# Shaping a nanobody to the sheet of a Meloidogyne RRM domain

An open β-sheet is an awkward surface to bind. Its greasy side chains lie close to charged ones, so a partner has to cover the former without stranding the latter away from water. This was the problem posed by an RNA recognition motif (RRM) domain-containing protein from Meloidogyne, whose sequence here may represent a single domain. The binder was a nanobody (VHH) of 121 residues.

Target sequence: MVTPGRIIFIGNIPYNTSRKELADVCANYGTVVDVRIVPSLPDSDRPTVGFAEFQDQKGAENAIRNMNDFDMNGHLLIVKRIGN

Starting nanobody: QVQLVESGGRLVQTGGSLRLSCAASGDTSYILFMGWFRQAPGKEREFVAAIFVSDGSAYYADSVAGRFTISRDNAKNTVALQMNSLKPEDTAIYYCAAFTKPEGLPFGDYWGQGTQVTVSS

Structure prediction before any mutation:
């Protein structure tokens, strides 16, 4: 069972964003367990989506409140809670 | 293991409408969201729309917002993409995708084989 509130969806991720870069941004808000960017290849000129798992709900809630509209290479990130 | 089968792609005229469908089967209990991506010839696959399993809310790429609507039928494990006001730029193979997070395991992703949408001018 996925623990509610620890996973976030992230939209409008710029092309050429690496998993490491996204994880580093997320780490400002809490301890990051896992990150995925979809599609996994960083090569398009179109923004994509991904998601992150935090160690606890507080990290995910911090990201939802404070990472939404974060300017990543000219793209304002969209952050949404998954699960709850 | 999740299997996805898309249907509904065909040739339509500019300004037309089309509805795509995706049926999911297998172990669907860990799906967090399902969505549609598309790939035009010579380009990389791009995000189109997502629907979240938990609350049924949706998120759209800017290029399709207001023209496309994603929906889900939980009882049938199907997701649909209603495409209105189609443009030649929407021509692509459309892929259904499902994204999973089993407890204690990495994120997983599953993809259909794609369905061709062609919008003529």

Every structure and every effect on binding described here was computed, not measured. Residues are numbered sequentially along each chain, with no antibody numbering scheme.

In the starting model, the nanobody's three binding loops, CDR1 to CDR3, lay over target strands bearing Ile7, Phe9, Val49 and Phe51, along with the charged Asp34, Arg36, Glu53 and Lys80. Its framework met the target loop running from Val38 to Arg46. In each round, a script made one or more swaps in the best design so far, and the variant was compared with that design.

## Round 1: F52M

Replacing Phe52 in CDR2 with methionine weakened predicted binding. The ring had rested against the target's Phe9 and Lys80. Methionine kept Phe9 but traded Lys80 for Ile82, while elsewhere the binder's Leu32 gained the target's Phe51 and its Phe107 lost Glu53. A flexible, unbranched chain may have filled the space beside Lys80 less well. Phe52 stayed.

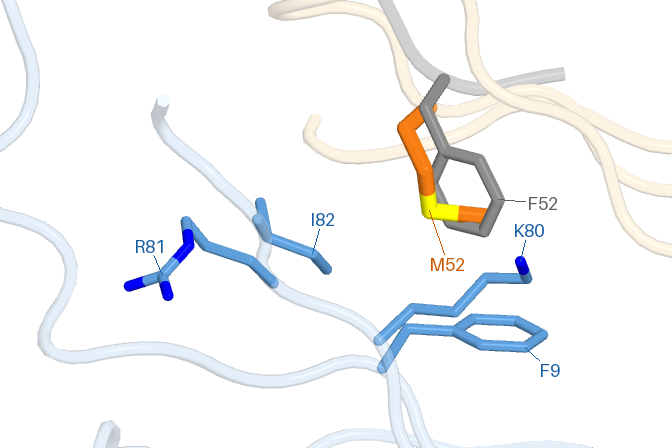
F52M with the target's Phe9, Lys80, Arg81 and Ile82; in close-ups the old side chain is gray, the new one orange and target residues blue. Each close-up shows one of several predicted models, with close polar atoms joined by dashes; the text follows the consensus of the predictions, so the two can differ.

## Round 2: D55T

The calculation disfavored D55T, also in CDR2. Asp55 had made no lasting contact with the target. Threonine reached the target's Gly83, but the binder's Ser54 stopped packing against that same residue. One contact merely replaced another, which does not clearly explain the decline. The swap was dropped.

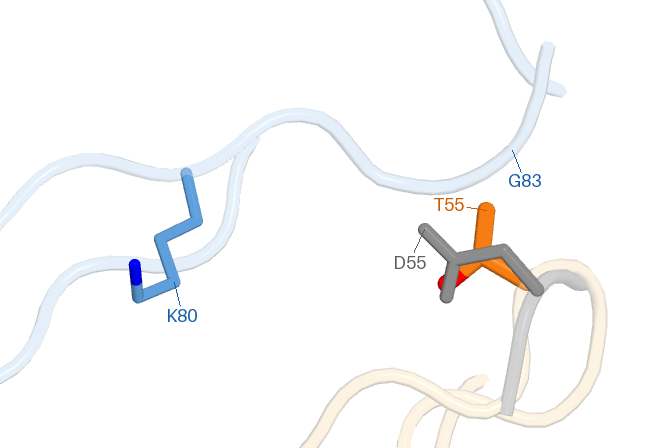
D55T beside the target's Lys80 and Gly83.

## Round 3: F33A

Predicted affinity was higher when Phe33 in CDR1 was cut back to alanine. The phenylalanine had pressed against the target's Phe9 and Phe51, whereas alanine only grazed Phe51. Giving up contacts between aromatic rings usually sounds costly, but a contact can also be a source of crowding. The large ring may have kept the surrounding residues from settling onto the sheet. F33A was carried forward.

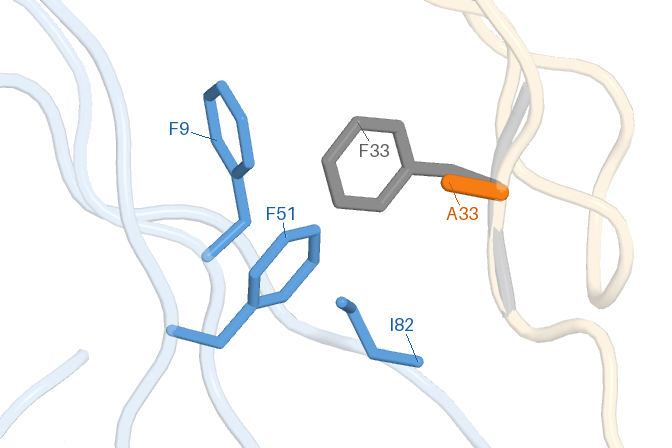
F33A with the target's Phe9, Phe51 and Ile82.

## Round 4: L32I/S57D

L32I in CDR1 and S57D in CDR2 were together predicted to be advantageous. Leu32 had been touching the target's Ile7 and Ile82; isoleucine, which branches closer to the backbone, touched Phe51 and Ile82. Ser57 had only brushed the target's Lys80, and aspartate formed a salt bridge with it. The binder's Phe52 lost a contact with Ile82.

Pairing an acid with an exposed lysine is a plausible source of the gain, as is the rearranged hydrophobic packing, but neither swap was tested alone. Both entered the best design so far.

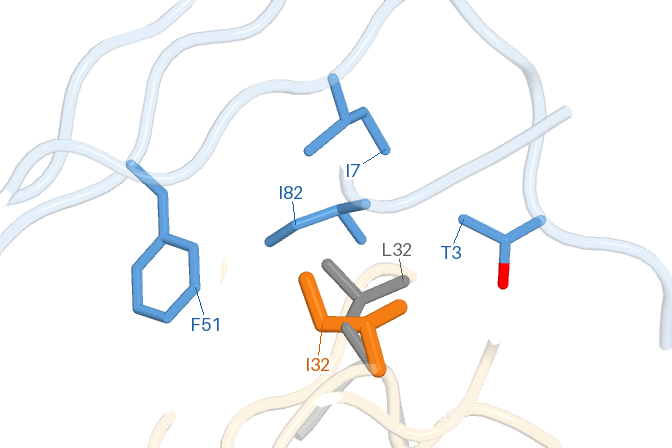
L32I among the target's Thr3, Ile7, Phe51 and Ile82.

## Round 5: S54L/F107K

Combining S54L in CDR2 with F107K in CDR3 was predicted to be severely damaging. Ser54 had lain lightly against the target's Ile82 and Gly83. Phe107 had covered Ile7, Asp34, Val35, Arg36, Phe51, Ala52 and Glu53, with its backbone hydrogen-bonded to Asp34.

The variant could not be placed reliably on the target, so its contacts are unknown. Putting a charge where a ring had covered nonpolar surface is a likely cause, although the bulkier residue at 54 may have contributed. Neither swap was kept.

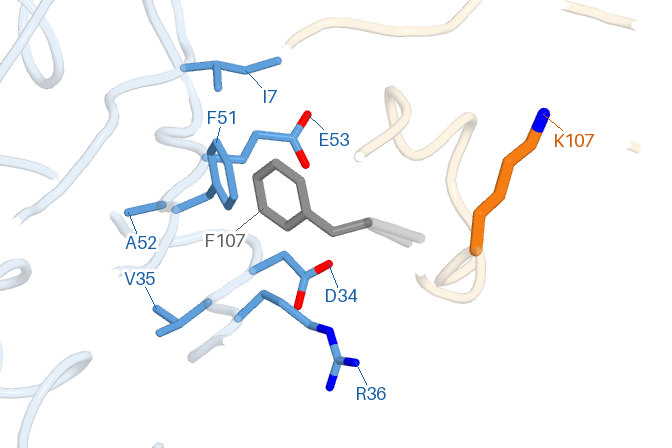
F107K, laid onto the earlier design's pose, with the target's Ile7, Asp34, Arg36, Phe51 and Glu53.

## Round 6: F99G/F107I

Predicted binding was far weaker with F99G/F107I, both in CDR3. Phe99 had lain against the target's Val38 and Phe51, next to the patch covered by Phe107. Again, no convincing bound arrangement emerged. Glycine removes a side chain and loosens the backbone, while isoleucine is greasy but lacks a flat face. Losing both rings probably left too little to cover the target's Phe51, though the cost cannot be divided between them. The pair was discarded.

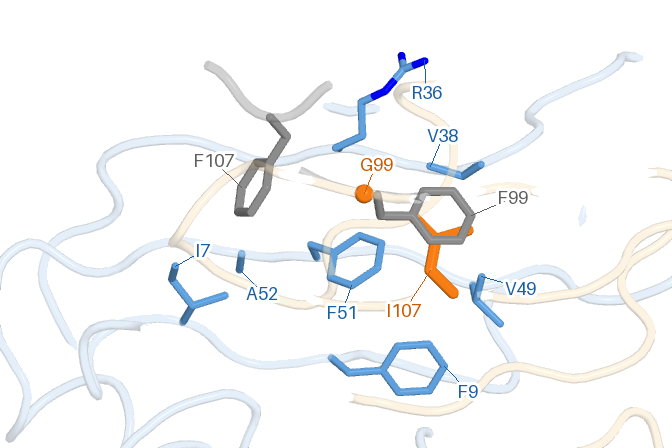
F99G/F107I, laid onto the earlier design's pose, with target residues including Ile7, Arg36, Val38 and Phe51.

## Round 7: Y59F/F107L

The calculation strongly disfavored Y59F in CDR2 combined with F107L in CDR3. Phe59 preserved the tyrosine's packing against the target's Phe9, Gly11, Val49, Ile78 and Lys80, but without a hydroxyl it lost the hydrogen bond to the Asn12 backbone. Leu107 kept Ile7, Asp34, Arg36, Phe51 and the backbone hydrogen bond, yet no longer reached Val35, Ala52 or Glu53. A salt bridge from the binder's Glu103 to the target's Arg6 also disappeared.

Each swap looked conservative, but each removed something specific, and either could have been responsible. Both were rejected.

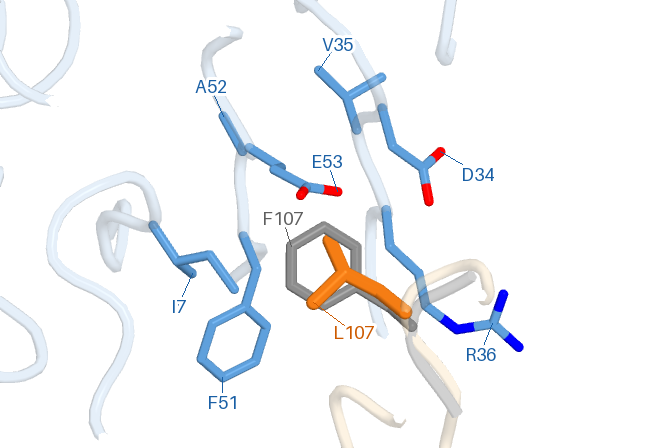
F107L with the target's Ile7, Asp34, Val35, Arg36, Phe51, Ala52 and Glu53.

## Round 8: Y59N/P106V

With Y59N in CDR2 and P106V in CDR3, predicted affinity was lower. Asparagine retained only the target's Phe9 from the tyrosine's broad footprint and lost the bond to Asn12. Val106 sat more firmly against the target's Asp34 than proline had. The binder's Phe52 gained Ile82 and its Ala58 backbone bonded to Lys80, while the bridge from Glu103 to Arg6 was lost. The additions apparently did not make up for the losses, and the pair was set aside.

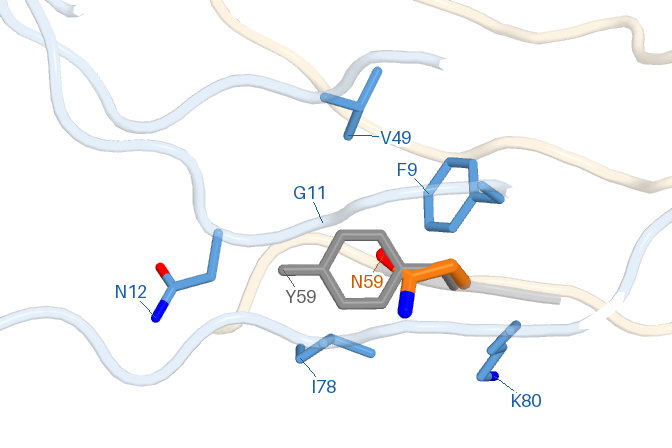
Y59N with the target's Phe9, Gly11, Asn12, Val49, Ile78 and Lys80.

## Round 9: D57Q/K101R

D57Q in CDR2 together with K101R in CDR3 made predicted binding much weaker. Neutral glutamine gave up the salt bridge to the target's Lys80 and scarcely reached it. Arg101 kept the lysine's contact with Ile7 and its bridge to Glu53, and added a bridge to Asp34. However, the nanobody shifted on the target, losing the bond from its Tyr59 to Asn12 and the bridge from its Glu103 to Arg6.

A new salt bridge may be worth little if the rest of the interface moves out of register. Which swap caused the movement is unclear, and neither was retained.

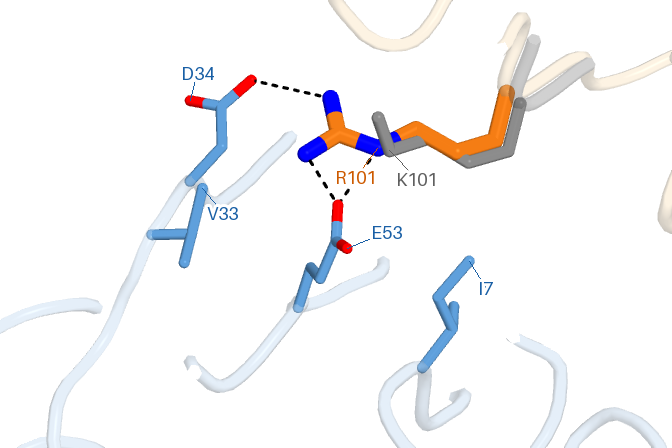
K101R with the target's Ile7, Val33, Asp34 and Glu53.

## Round 10: F99Y

F99Y in CDR3 was predicted to be tolerated, with no real gain or loss. Tyrosine met the target's Val38 and Phe51 just as phenylalanine had, suggesting that the ring did the work and the hydroxyl had room. Contact with the target's Ile82 passed from the binder's Ile32 to its Phe52. The bridge from Glu103 to Arg6 vanished too, so it seemed dispensable. Phe99 remained.

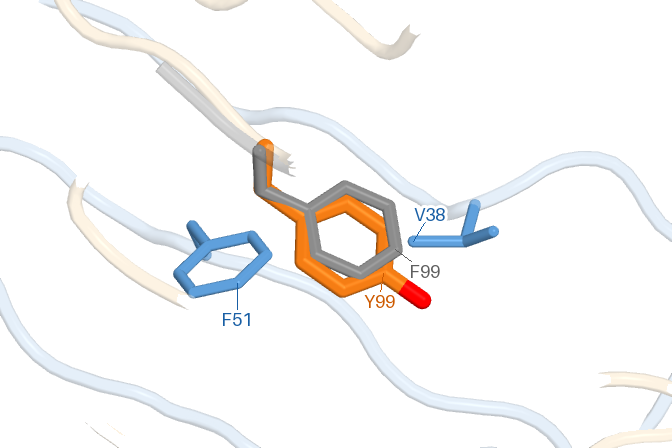
F99Y against the target's Val38 and Phe51.

## Round 11: F107P

Proline at CDR3 position 107 lowered predicted affinity sharply. The model no longer found a dependable way to dock the nanobody. Proline cannot span the surface from the target's Ile7 to Glu53 as the phenyl ring did. It also restricts the backbone and lacks the amide hydrogen that may have bonded to Asp34. This single swap isolated position 107 as sensitive, consistent with the earlier pairs that altered it. Phe107 was kept.

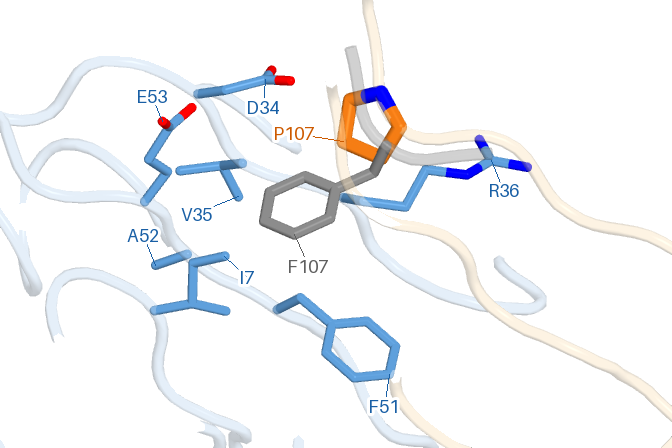
F107P, laid onto the earlier design's pose, with the target's Ile7, Asp34, Arg36, Phe51 and Glu53.

## Round 12: Y59N

On its own, Y59N was predicted to be damaging. As in round 8, the short polar side chain in CDR2 touched only the target's Phe9, abandoning Gly11, Val49, Ile78, Lys80 and the hydrogen bond to Asn12. The binder's Ala58 backbone again bonded to Lys80. This swap was therefore enough to cause a decline without P106V, probably because asparagine can neither cover the nonpolar patch nor reach across it to Asn12. Tyr59 stayed.

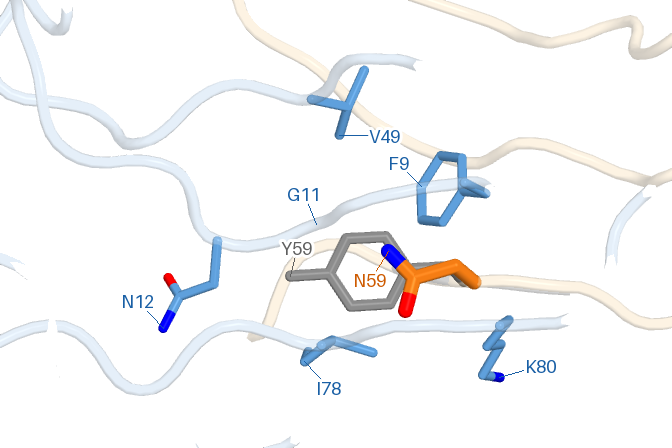
Y59N alone, with the target's Phe9, Gly11, Asn12, Val49, Ile78 and Lys80.

## Round 13: F52L

Predicted binding grew stronger with leucine at CDR2 position 52. Leucine kept the phenylalanine's contacts with the target's Phe9 and Lys80 and added Ile82. Nearby, the binder's Ala50 came against Phe9, and its Asp57 now packed against Lys80 as well as pairing with its charge.

A compact, branched side chain seemed to let CDR2 sit closer. Methionine had also reached Ile82 but had let go of Lys80, which suggests that shape mattered beyond greasiness, although it was tested in an earlier background. F52L joined the best design so far.

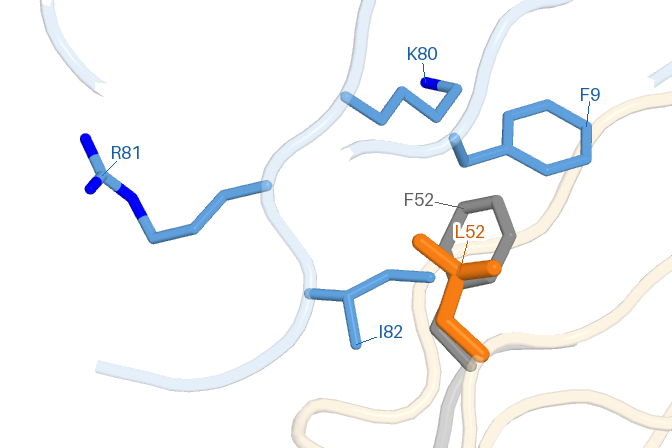
F52L with the target's Phe9, Lys80, Arg81 and Ile82.

## Round 14: A33F

Restoring phenylalanine at CDR1 position 33 was heavily disfavored by the calculation. Alanine had been resting against the target's Phe51, and the ring reached Phe9 and Val49 as well. Yet CDR2 paid for it: Ala50 lost the target's Phe9, Asp57 lost its packing against Lys80, and Tyr59 lost its bond to Asn12. Together with round 3, this suggested that a large residue here acts as a wedge, making its own contacts at its neighbors' expense. Ala33 was retained.

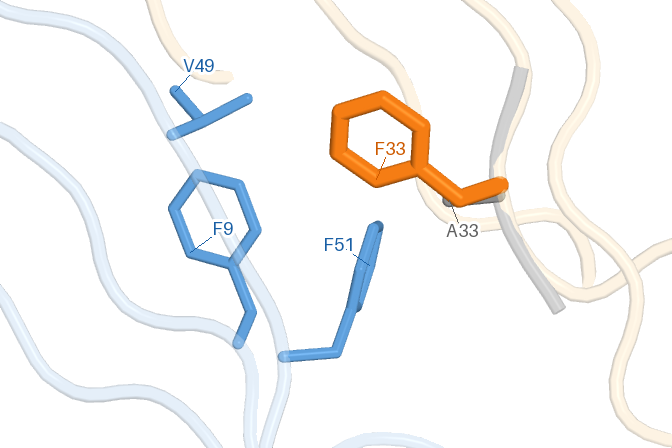
A33F with the target's Phe9, Val49 and Phe51.

## Round 15: V53W

V53W in CDR2 left predicted affinity essentially unchanged. Neither valine nor the much larger tryptophan made a persistent contact with the target. Added hydrophobic bulk presumably offers nothing when there is no surface for it to cover. Val53 stayed.

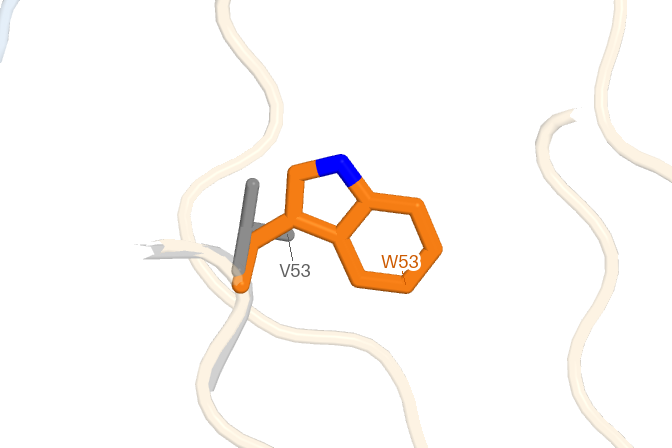
V53W, with no target residue close enough to be drawn.

## Round 16: A58T

The calculation was indifferent to A58T in CDR2. Alanine and threonine both only skimmed the target's Lys80, and the new hydroxyl found no partner on the target. This side chain appeared peripheral, despite lying between the binder's Asp57 and Tyr59. The swap was not adopted.

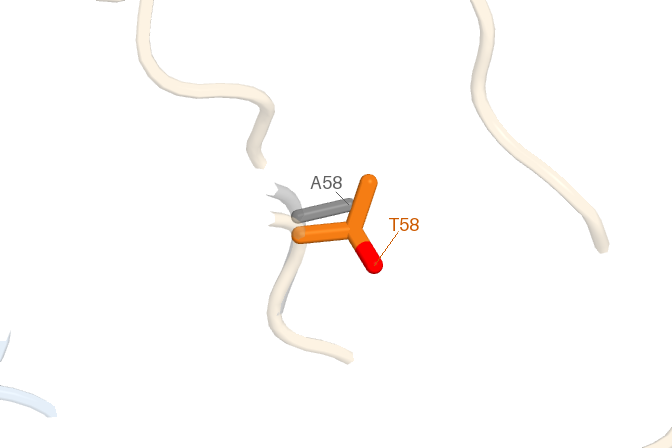
A58T, shown without target residues because none is near enough to draw.

## Round 17: S54G

Glycine at CDR2 position 54 was predicted to be tolerated, leaving binding about the same. Ser54 had hydrogen-bonded to the backbone of the target's Gly83. Glycine made only slight contact there, but the backbone of the binder's Val53 formed its own bond with the Gly83 backbone. One hydrogen bond may simply have stood in for the other. Ser54 remained.

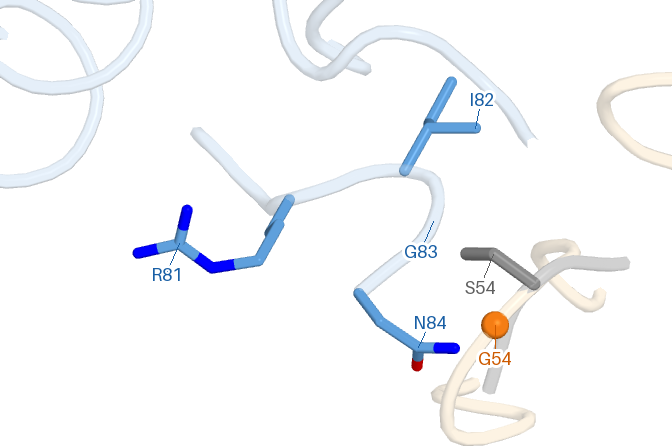
S54G beside the target's Arg81, Ile82, Gly83 and Asn84.

## Round 18: K101P/D109K

Predicted binding was far weaker after K101P/D109K in CDR3. Lys101 had lain against the target's Ile7 and paired with Glu53, while Asp109 had paired with Arg36. The variant had no trustworthy bound model. Proline would remove one salt bridge and constrain the loop, and lysine at 109 would turn attraction to Arg36 into repulsion. Either could account for the result, and both were discarded.

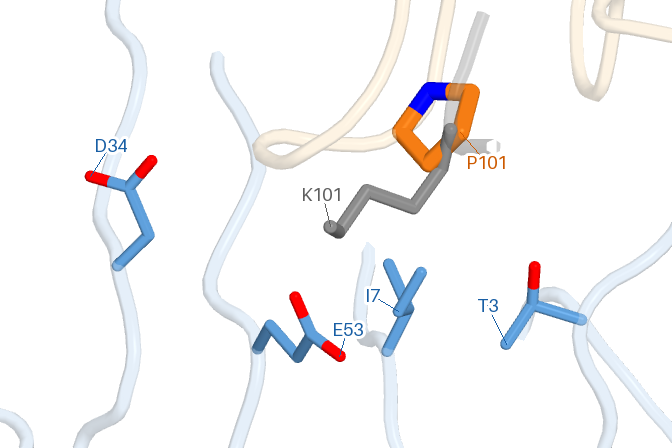
K101P with the target's Thr3, Ile7, Asp34 and Glu53.

## The resulting design

The best design overall came from round 13 and carried L32I/F33A/F52L/S57D. Its predicted binding was far stronger than that of the starting nanobody, and its interface was modelled with confidence.

Final nanobody: QVQLVESGGRLVQTGGSLRLSCAASGDTSYIIAMGWFRQAPGKEREFVAAILVSDGDAYYADSVAGRFTISRDNAKNTVALQMNSLKPEDTAIYYCAAFTKPEGLPFGDYWGQGTQVTVSS

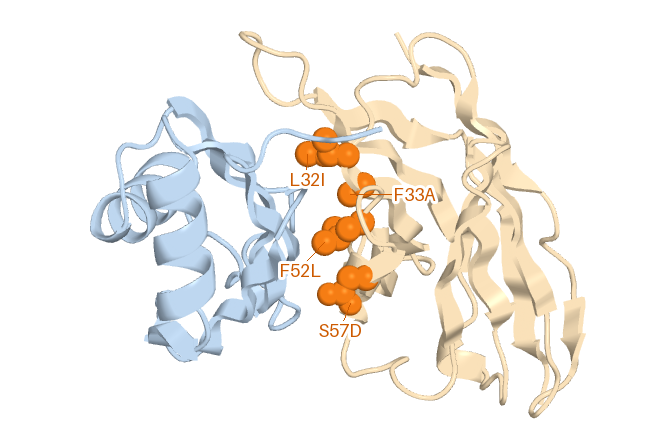
The final complex, with the target pale blue, the binder pale orange and side chains that differ from the start as orange spheres.

## What this target wants from a binder

The predictions favored broad aromatic cover in particular places. The binder's Phe107 spanned the sheet around the target's Ile7 and Phe51, and every variant that replaced it fared far worse, though only proline was tested alone. Tyr59 covered the target's Phe9, Val49 and Ile78 while bonding to the Asn12 backbone. At binder position 99, phenylalanine or tyrosine suited the target's Val38 and Phe51.

Close to the target's Phe9, the calculation favored restraint: alanine at binder position 33 and leucine at 52. Ile32 and Asp57 were favored as a pair. Around this core, the preferred design matched charges, setting its Asp57 against Lys80, Lys101 against Glu53 and Asp109 against Arg36, although none of these bridges was tested in isolation. Framework contacts with the target's Val38, Arg46 and Val49 went unexplored, and the swaps tried at binder positions 53 and 58, like glycine at 54, made little difference.

The predictions argued against a bulky ring at 33, methionine at 52, threonine at 55, a short polar residue at 59, giving up the ring at 107, and combinations that broke the charge pairs. Above all, they favored side chains that fitted their own patch while leaving their neighbors' contacts intact.